The target is inorganic pyrophosphatase.

Target sequence: MDLSRIPAQPKPGVINILIEIAGGSQNKYEFDKDLEAFALDRVLYSSVKYPYDYGFVPNTLADDGDPLDGMVIIDEPTFPGCVIAARPIGFLEMIDGGDRDEKILAVPDKDPRYAHVKSLNDVAPHRLDEIAEFFRSYKNLEKKVTQILGWQDVDQVKALVDQSIKAYK

Starting minibinder sequence: GEEEELFKEYLGEFEDPENKKIAEKLYARALRKIKEAESEEELKEVFRKLKSSANKLSNSEVRKELKEFIKEAKKIRREKLEQ

Here is the predicted structure of the unmutated complex.
């Protein structure tokens, strides 16, 4: 897999998220470029599971030195290595290990069930609460601290994506 | 210090100005995280995270040089922690 061939933003308002972890999984897969494969980094220590598909936006650089992370609300989980063209609708701000960390929330661009979803206001508030609670708690048994700062809307996620693409160049 | 000299040495290996600009940002962050580690245990965790981040880079020259840089910076920091 050649990450340089996966554009971060294939068209306005759409990003490509390379899925590492399918929704419902406790397995933290991570892409390893030198292996050209997904390797199992670890299994979550708690009984929680990723609520939706989760991965990163290739060819971006966030403040924590990683590409932007993203979660895609999708009905059928995909698989590690799947590229989803997704529309960002907001992001969760948090502190992880002393670093600011942003988790983009997106919906599949090519699923008509989500065509009406334009912003966080179009997602049931309880789904947002569940996602935030997952990130608040998922490392507790690893004795690692995370702090949730809150959700940011669709206008702010556009700025975040643009910044992260520019920082990578 | 030794880490700052390593930074200059590795950054100087880049001929492409865009690669050098990216590498400078990543090296500075990596050094900051490594120098914040106050124990062997913390250093091992920092190193693991930095390698994970490097493995997601599409730029092969920057990725390869960054991985060598963090390996050498870890060695220097470990020696200082043992003093």

All structures and effects described here are computed by a model, not measured.

The first candidate changes Lys56 to Asn in the binder's third helix, and the result is a large predicted loss. The lysine forms a salt bridge with the target's Glu20 and lies against its Phe56 and Pro67. With asparagine, the model finds no reliable placement for the binder. A short, neutral side chain probably cannot reach across those rings or pair with the acid as lysine does.

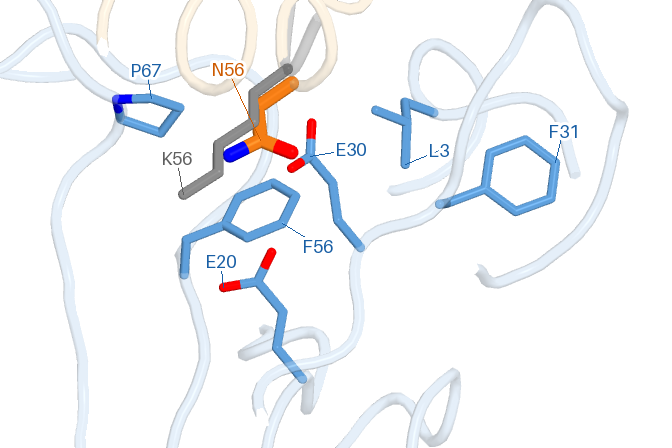
Lys56 to Asn near the target's Glu20, Phe56 and Pro67, with the old side chain gray, the new one orange and target residues blue. Here and below, any dashes link polar atoms that lie close in one sampled model; the text follows the consensus of the predictions, so the two can differ.

Combining Arg29 to His, Lys56 to Trp and Arg63 to Lys makes the modelled interface deteriorate sharply, leaving the binding mode uncertain. In the working design, Arg29 on the second helix pairs with the target's Asp99, and Arg63 on the fourth pairs with its Asp34. Lysine keeps the charge at 63, but histidine is mostly neutral and tryptophan cannot form the salt bridge to target Glu20. The separate effects are unknown.

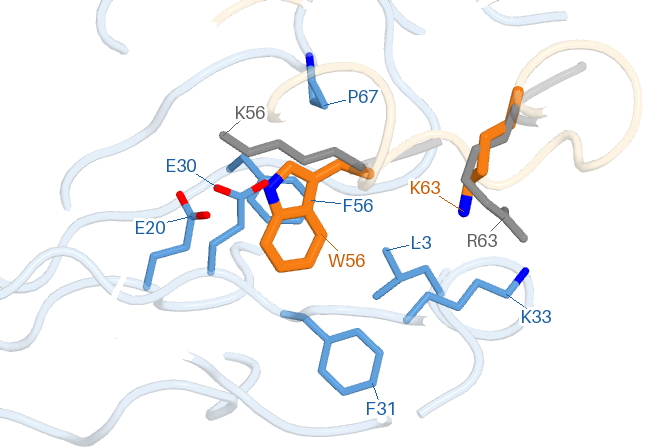
Lys56 to Trp and Arg63 to Lys, with target residues including Glu20, Lys33 and Phe56.

Arg29 to Lys with Ser58 to Ile gives a predicted loss. Lys29 keeps a hydrogen bond to the backbone of target Asp64 but trades Asp99 for Asp66 as its charge partner. In the loop after the third helix, Ile58 still touches the target's Leu3 and Ser4 and keeps a backbone bond to its Tyr168. Lacking a hydroxyl, it loses serine's other hydrogen bonds to target Asn59 and Tyr168. Contacts from binder residues 22, 25 and 26 also lapse, and either mutation could be responsible.

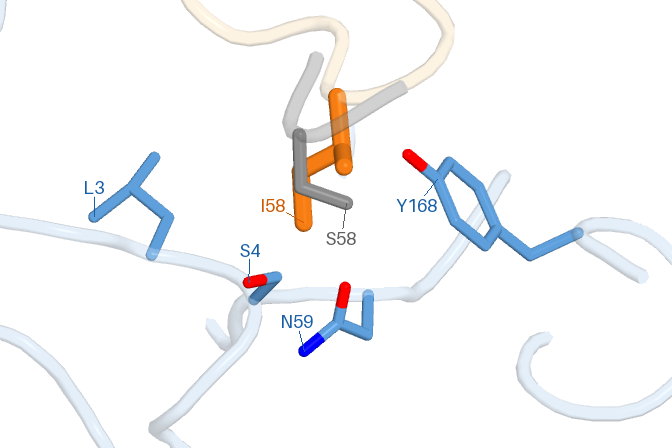
Ser58 to Ile beside the target's Leu3, Ser4, Asn59 and Tyr168.

With Ile22 to Ala, Leu26 to Phe and Lys56 to Met, the binder is much less likely to bind, by the model, and has no dependable pose. Ile22 and Leu26, on the second helix, normally rest against the target's Tyr168 and Leu61 respectively, and here one shrinks while the other grows. Methionine resembles lysine in shape but has no charge to offer target Glu20.

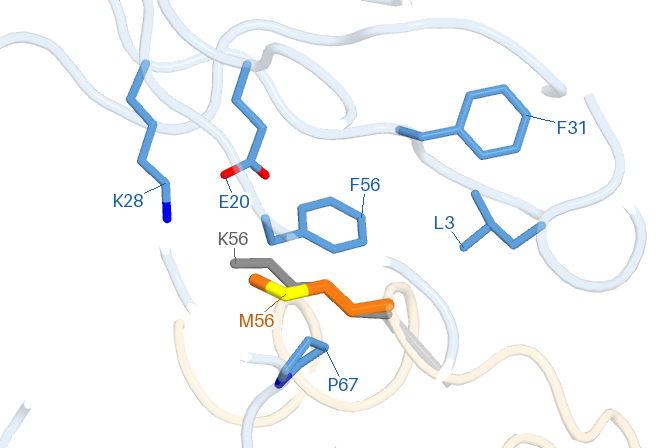
Lys56 to Met near the target's Glu20, Phe56 and Pro67.

Next come Ser53 to Phe and Ser58 to Ile, for a large predicted loss. Ser53, on the third helix, hydrogen bonds to the target's Asp66, and Ser58 to its Asn59 and Tyr168. Both hydroxyls give way to larger hydrocarbon groups, which could crowd these polar partners, though the complex is too uncertain to show it.

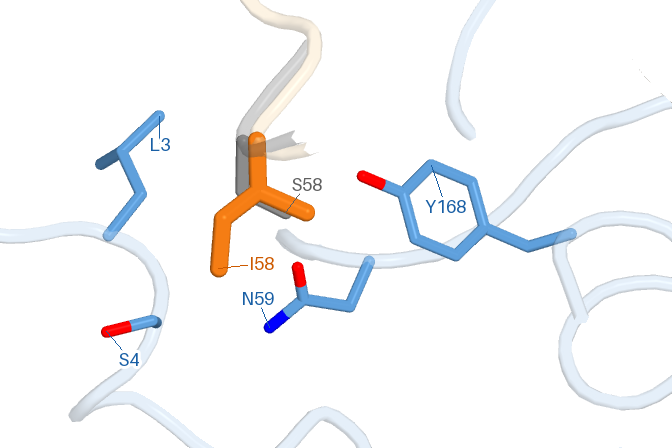
Ser58 to Ile among the target's Leu3, Ser4, Asn59 and Tyr168.

The modelled interface deteriorates badly under Leu26 to Val, Ser53 to Lys and Lys56 to Phe. Valine has less reach toward target Leu61, and phenylalanine removes the charge facing target Glu20. A lysine at 53 might in principle pair with target Asp66, but no trustworthy arrangement emerges in this combination.

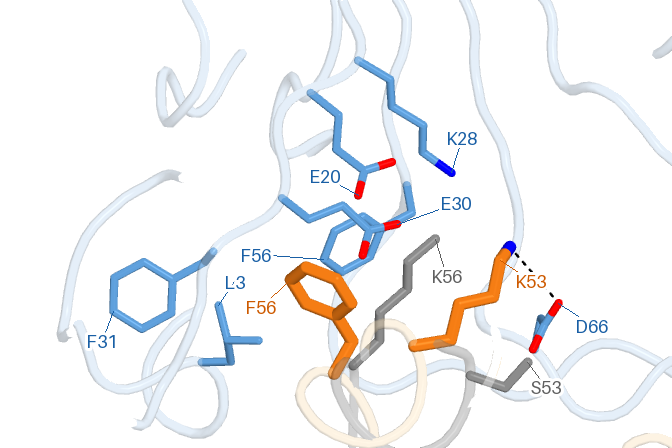
Lys56 to Phe and Ser53 to Lys near the target's Glu20, Phe56 and Asp66.

Ile22 to Tyr, Lys56 to Leu and Lys67 to Asn together bring a steep predicted loss, and the model cannot settle the binder in place. The lysines supplied salt bridges to the target's Glu20 and, from the fourth helix, its Asp34. Neutral replacements forfeit both, while tyrosine adds bulk beside target Tyr168.

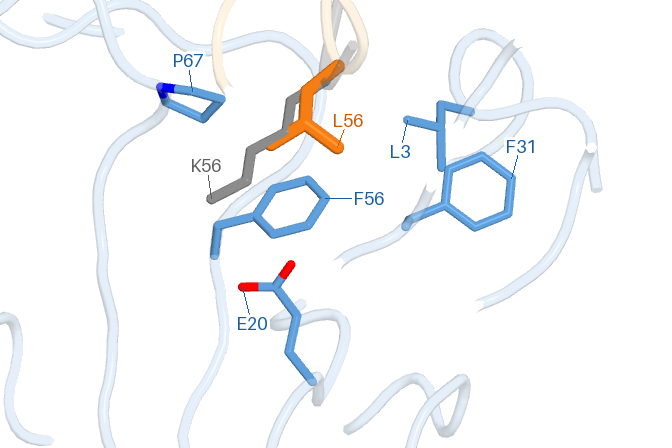
Lys56 to Leu, with the target's Glu20, Phe56 and Pro67.

A candidate carrying Asn55 to Glu and Lys56 to Trp is far less likely to bind, by the model. Asn55 sits against the target's Asp32, so glutamate would put one acid beside another, just as the neighboring position loses its positive charge. Repulsion is plausible, but there is no credible pose in which to check it.

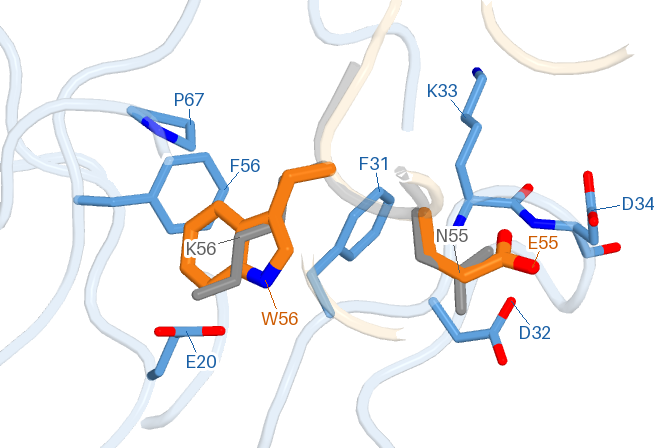
Lys56 to Trp and Asn55 to Glu, laid onto the earlier design's pose near the target's Glu20, Asp32 and Phe56.

Lys25 to Tyr plus Ser58 to Phe produces a large predicted loss and an unresolved binding mode. Both original residues hydrogen bond near the end of the target chain, Lys25 to the backbone of Ala167 and Ser58 to Tyr168. Rigid aromatic rings may be a poor fit where a flexible amine and a small hydroxyl served.

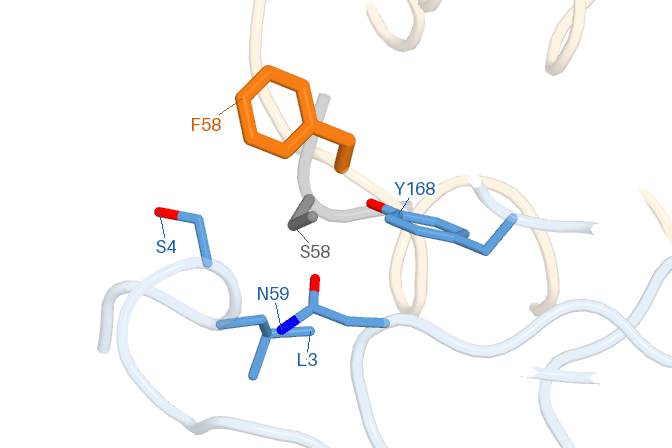
Ser58 to Phe beside the target's Leu3, Ser4, Asn59 and Tyr168.

Lys56 to Arg, alone, leaves the modelled interface about as good as before. Arginine preserves the contacts with the target's Glu20, Phe56 and Pro67, and its broad charged tip also reaches Asp69. Meanwhile binder Ile22 and Leu26 slip away from target Tyr168 and Leu61, perhaps offsetting the new salt bridge. Set beside asparagine, this suggests that length and positive charge matter here. The working design stays as it is.

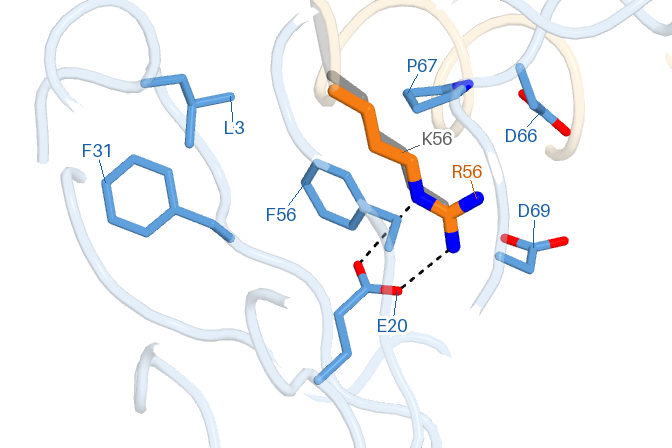
Lys56 to Arg near the target's Glu20, Asp66, Asp69, Phe56 and Pro67.

Leu26 to His makes no appreciable predicted difference and is not kept. The histidine ring lies against target Leu61 much as leucine did, although binder Ile22 loses touch with target Tyr168. This contact apparently tolerates some polarity.

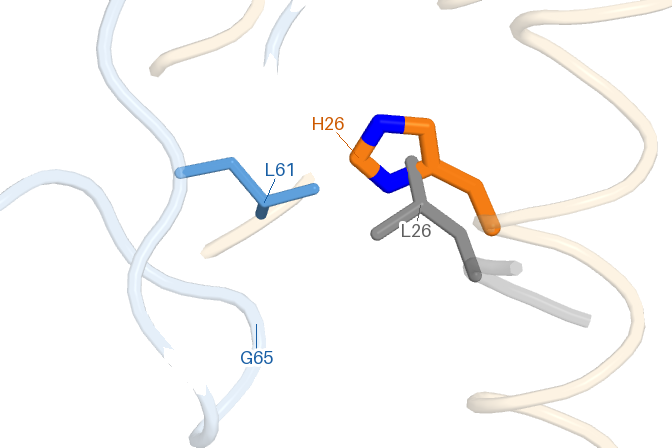
Leu26 to His beside the target's Leu61 and Gly65.

With Arg29 to His, Ser52 to Arg and Lys56 to Arg, the modelled interface improves. Ser52, on the third helix, offered a hydrogen bond to the target's Glu30, whereas Arg52 lies along that residue and forms salt bridges with it and Asp66. Arg56 engages the target's Glu20, Asp66 and Asp69. His29 gives up target Asp99 but keeps the bond to the Asp64 backbone, and binder Leu57 now touches target Tyr168.

More positive charge on this acidic patch is a plausible explanation. Since Arg56 alone changed little, the gain seems to need one or both companion mutations. All three enter the working design.

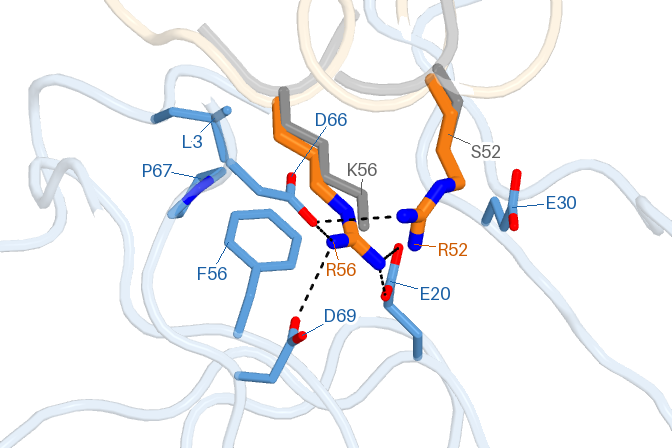
Lys56 to Arg and Ser52 to Arg, with the target's Glu20, Glu30, Asp66 and Asp69.

Leu26 to Gln and Glu45 to Arg cause a large predicted loss, with no convincing placement of the binder. Leu26 was resting on the target's Leu61 and Gly65, and Glu45, on the third helix, was paired with its Lys144. Histidine was tolerated at 26, which casts some suspicion on the charge reversal at 45, but neither mutation is tested alone.

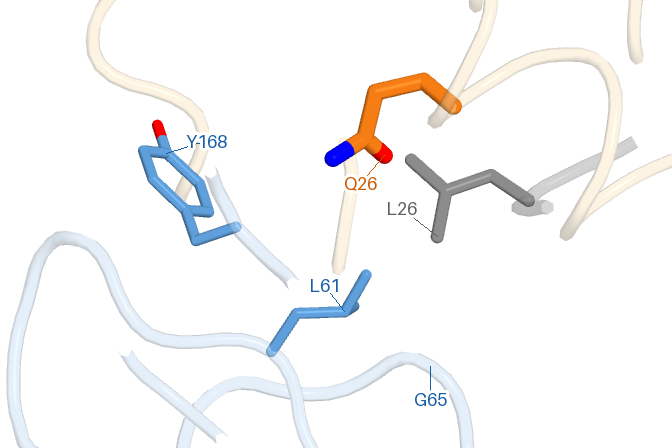
Leu26 to Gln near the target's Leu61, Gly65 and Tyr168.

Changing only Ile22 to Leu yields a predicted gain. Both side chains lie against target Tyr168, and the only other difference is that binder Leu26 leaves target Gly65, so the contacts do not explain the result. Leucine generally suits a helix better than isoleucine does, which may contribute. Leu22 joins the working design.

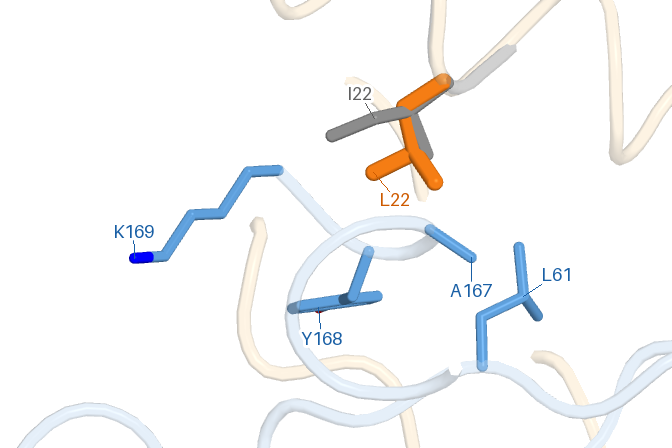
Ile22 to Leu, with the target's Leu61, Ala167, Tyr168 and Lys169.

Ser60 to Glu and Arg63 to Tyr, both on the fourth helix, make the binder more likely to bind, by the model. Ser60 had no steady partner, and Arg63 held its positive charge close to the target's Lys33. Now Glu60 forms a salt bridge with that lysine, while Tyr63 lies against it and hydrogen bonds to target Asp34. Binder Asn55 and Leu57 also gain hydrogen bonds to the same lysine residue. Replacing repulsion with attraction probably helps, though the credit cannot be divided. Both mutations are carried forward.

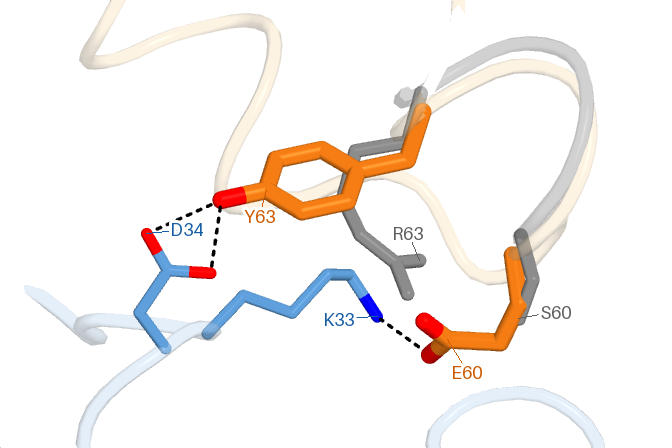
Arg63 to Tyr and Ser60 to Glu beside the target's Lys33 and Asp34.

The binder mutations Lys33 to Trp, Arg56 to Ser and Tyr63 to Asn make the modelled interface deteriorate severely. Trp33, on the second helix, hydrogen bonds to target Asp99 where lysine made a salt bridge. Ser56 still touches the target's Phe56 and Pro67 but loses Glu20, Asp66 and Asp69. Asn63 only grazes target Lys33 and no longer bonds to Asp34. A new salt bridge from binder Arg32 to target Asp99 evidently does not compensate.

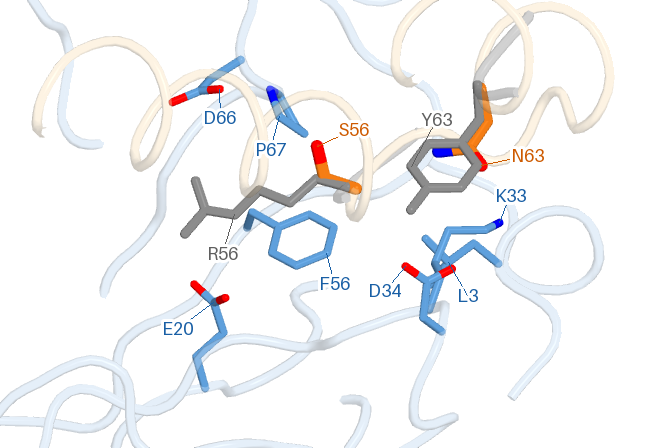
Arg56 to Ser and Tyr63 to Asn near the target's Glu20, Asp66, Lys33 and Asp34.

A large predicted loss follows Leu22 to Trp, Arg52 to Glu and Asn55 to Arg. Trp22 stays against target Tyr168 and adds a bond to its backbone. Glu52 finds the target's Lys28 but abandons Asp66 and sits close to its acidic Glu30 and Asp41. Arg55 pairs with target Glu30 at the cost of contacts with Asp32 and Lys33, and binder residues 57 and 59 lose their hold on target Tyr168. The new pairings probably cannot make up for the repulsion and lost contacts.

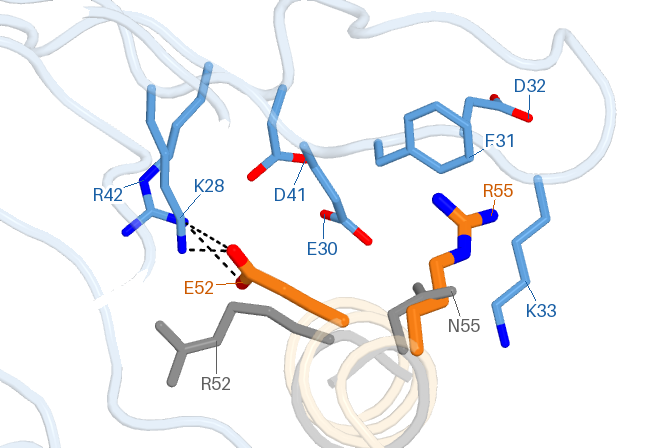
Asn55 to Arg and Arg52 to Glu among the target's Lys28, Glu30, Asp32, Lys33 and Asp41.

Leu22 to Ile with Arg56 to Trp is much less likely to bind, by the model, which cannot position it with any certainty. Isoleucine undoes an earlier gain beside target Tyr168, but it allowed a defined complex in earlier designs. The likelier main cause is tryptophan, which leaves the target's Glu20, Asp66 and Asp69 without arginine's charge.

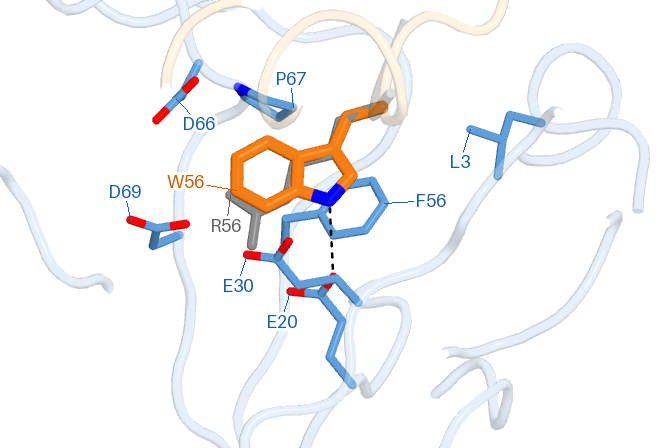
Arg56 to Trp near the target's Glu20, Asp66, Asp69 and Phe56.

The best design overall carries Ile22 to Leu, Arg29 to His, Ser52 to Arg, Lys56 to Arg, Ser60 to Glu and Arg63 to Tyr. It shows a large predicted gain over the start, and the model is confident in its interface.

Final sequence: GEEEELFKEYLGEFEDPENKKLAEKLYAHALRKIKEAESEEELKEVFRKLKRSANRLSNEEVYKELKEFIKEAKKIRREKLEQ

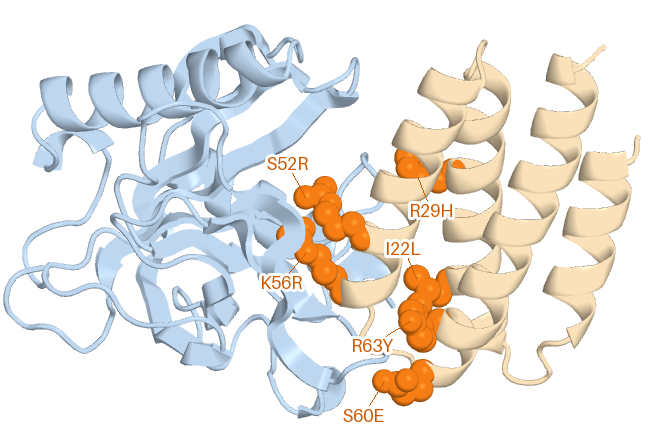
The final complex, with the target pale blue, the binder pale orange and side chains that differ from the start as orange spheres.

The predictions favor a binder that presents long, positive side chains to the target's acidic patch of Glu20, Glu30, Asp66 and Asp69. Position 56 gives the clearest lesson: lysine or arginine suits it, and every candidate with a neutral residue there suffers a large predicted loss. Arginine at 52, adopted together with His29 and Arg56, serves the same patch. Elsewhere the favored design matches charges locally, with Glu45 facing target Lys144, Glu60 and Tyr63 around target Lys33, and binder Lys33, Arg48 and Lys67 meeting the target's Asp99, Asp41 and Asp34.

Around the target's Tyr168 and Leu61, the model favors leucine over isoleucine at 22 and accepts leucine or histidine at 26. Small hydrogen-bonding residues at 53, 55 and 58, with Lys25 and His29 bonding to the target's backbone, complete the interface. The main thing to avoid is losing the charge at 56. Bulky hydrophobic residues at 53 or 58, acids at 52 or 55 and a positive charge at 45 also look unfavorable, although that evidence comes only from combined mutations.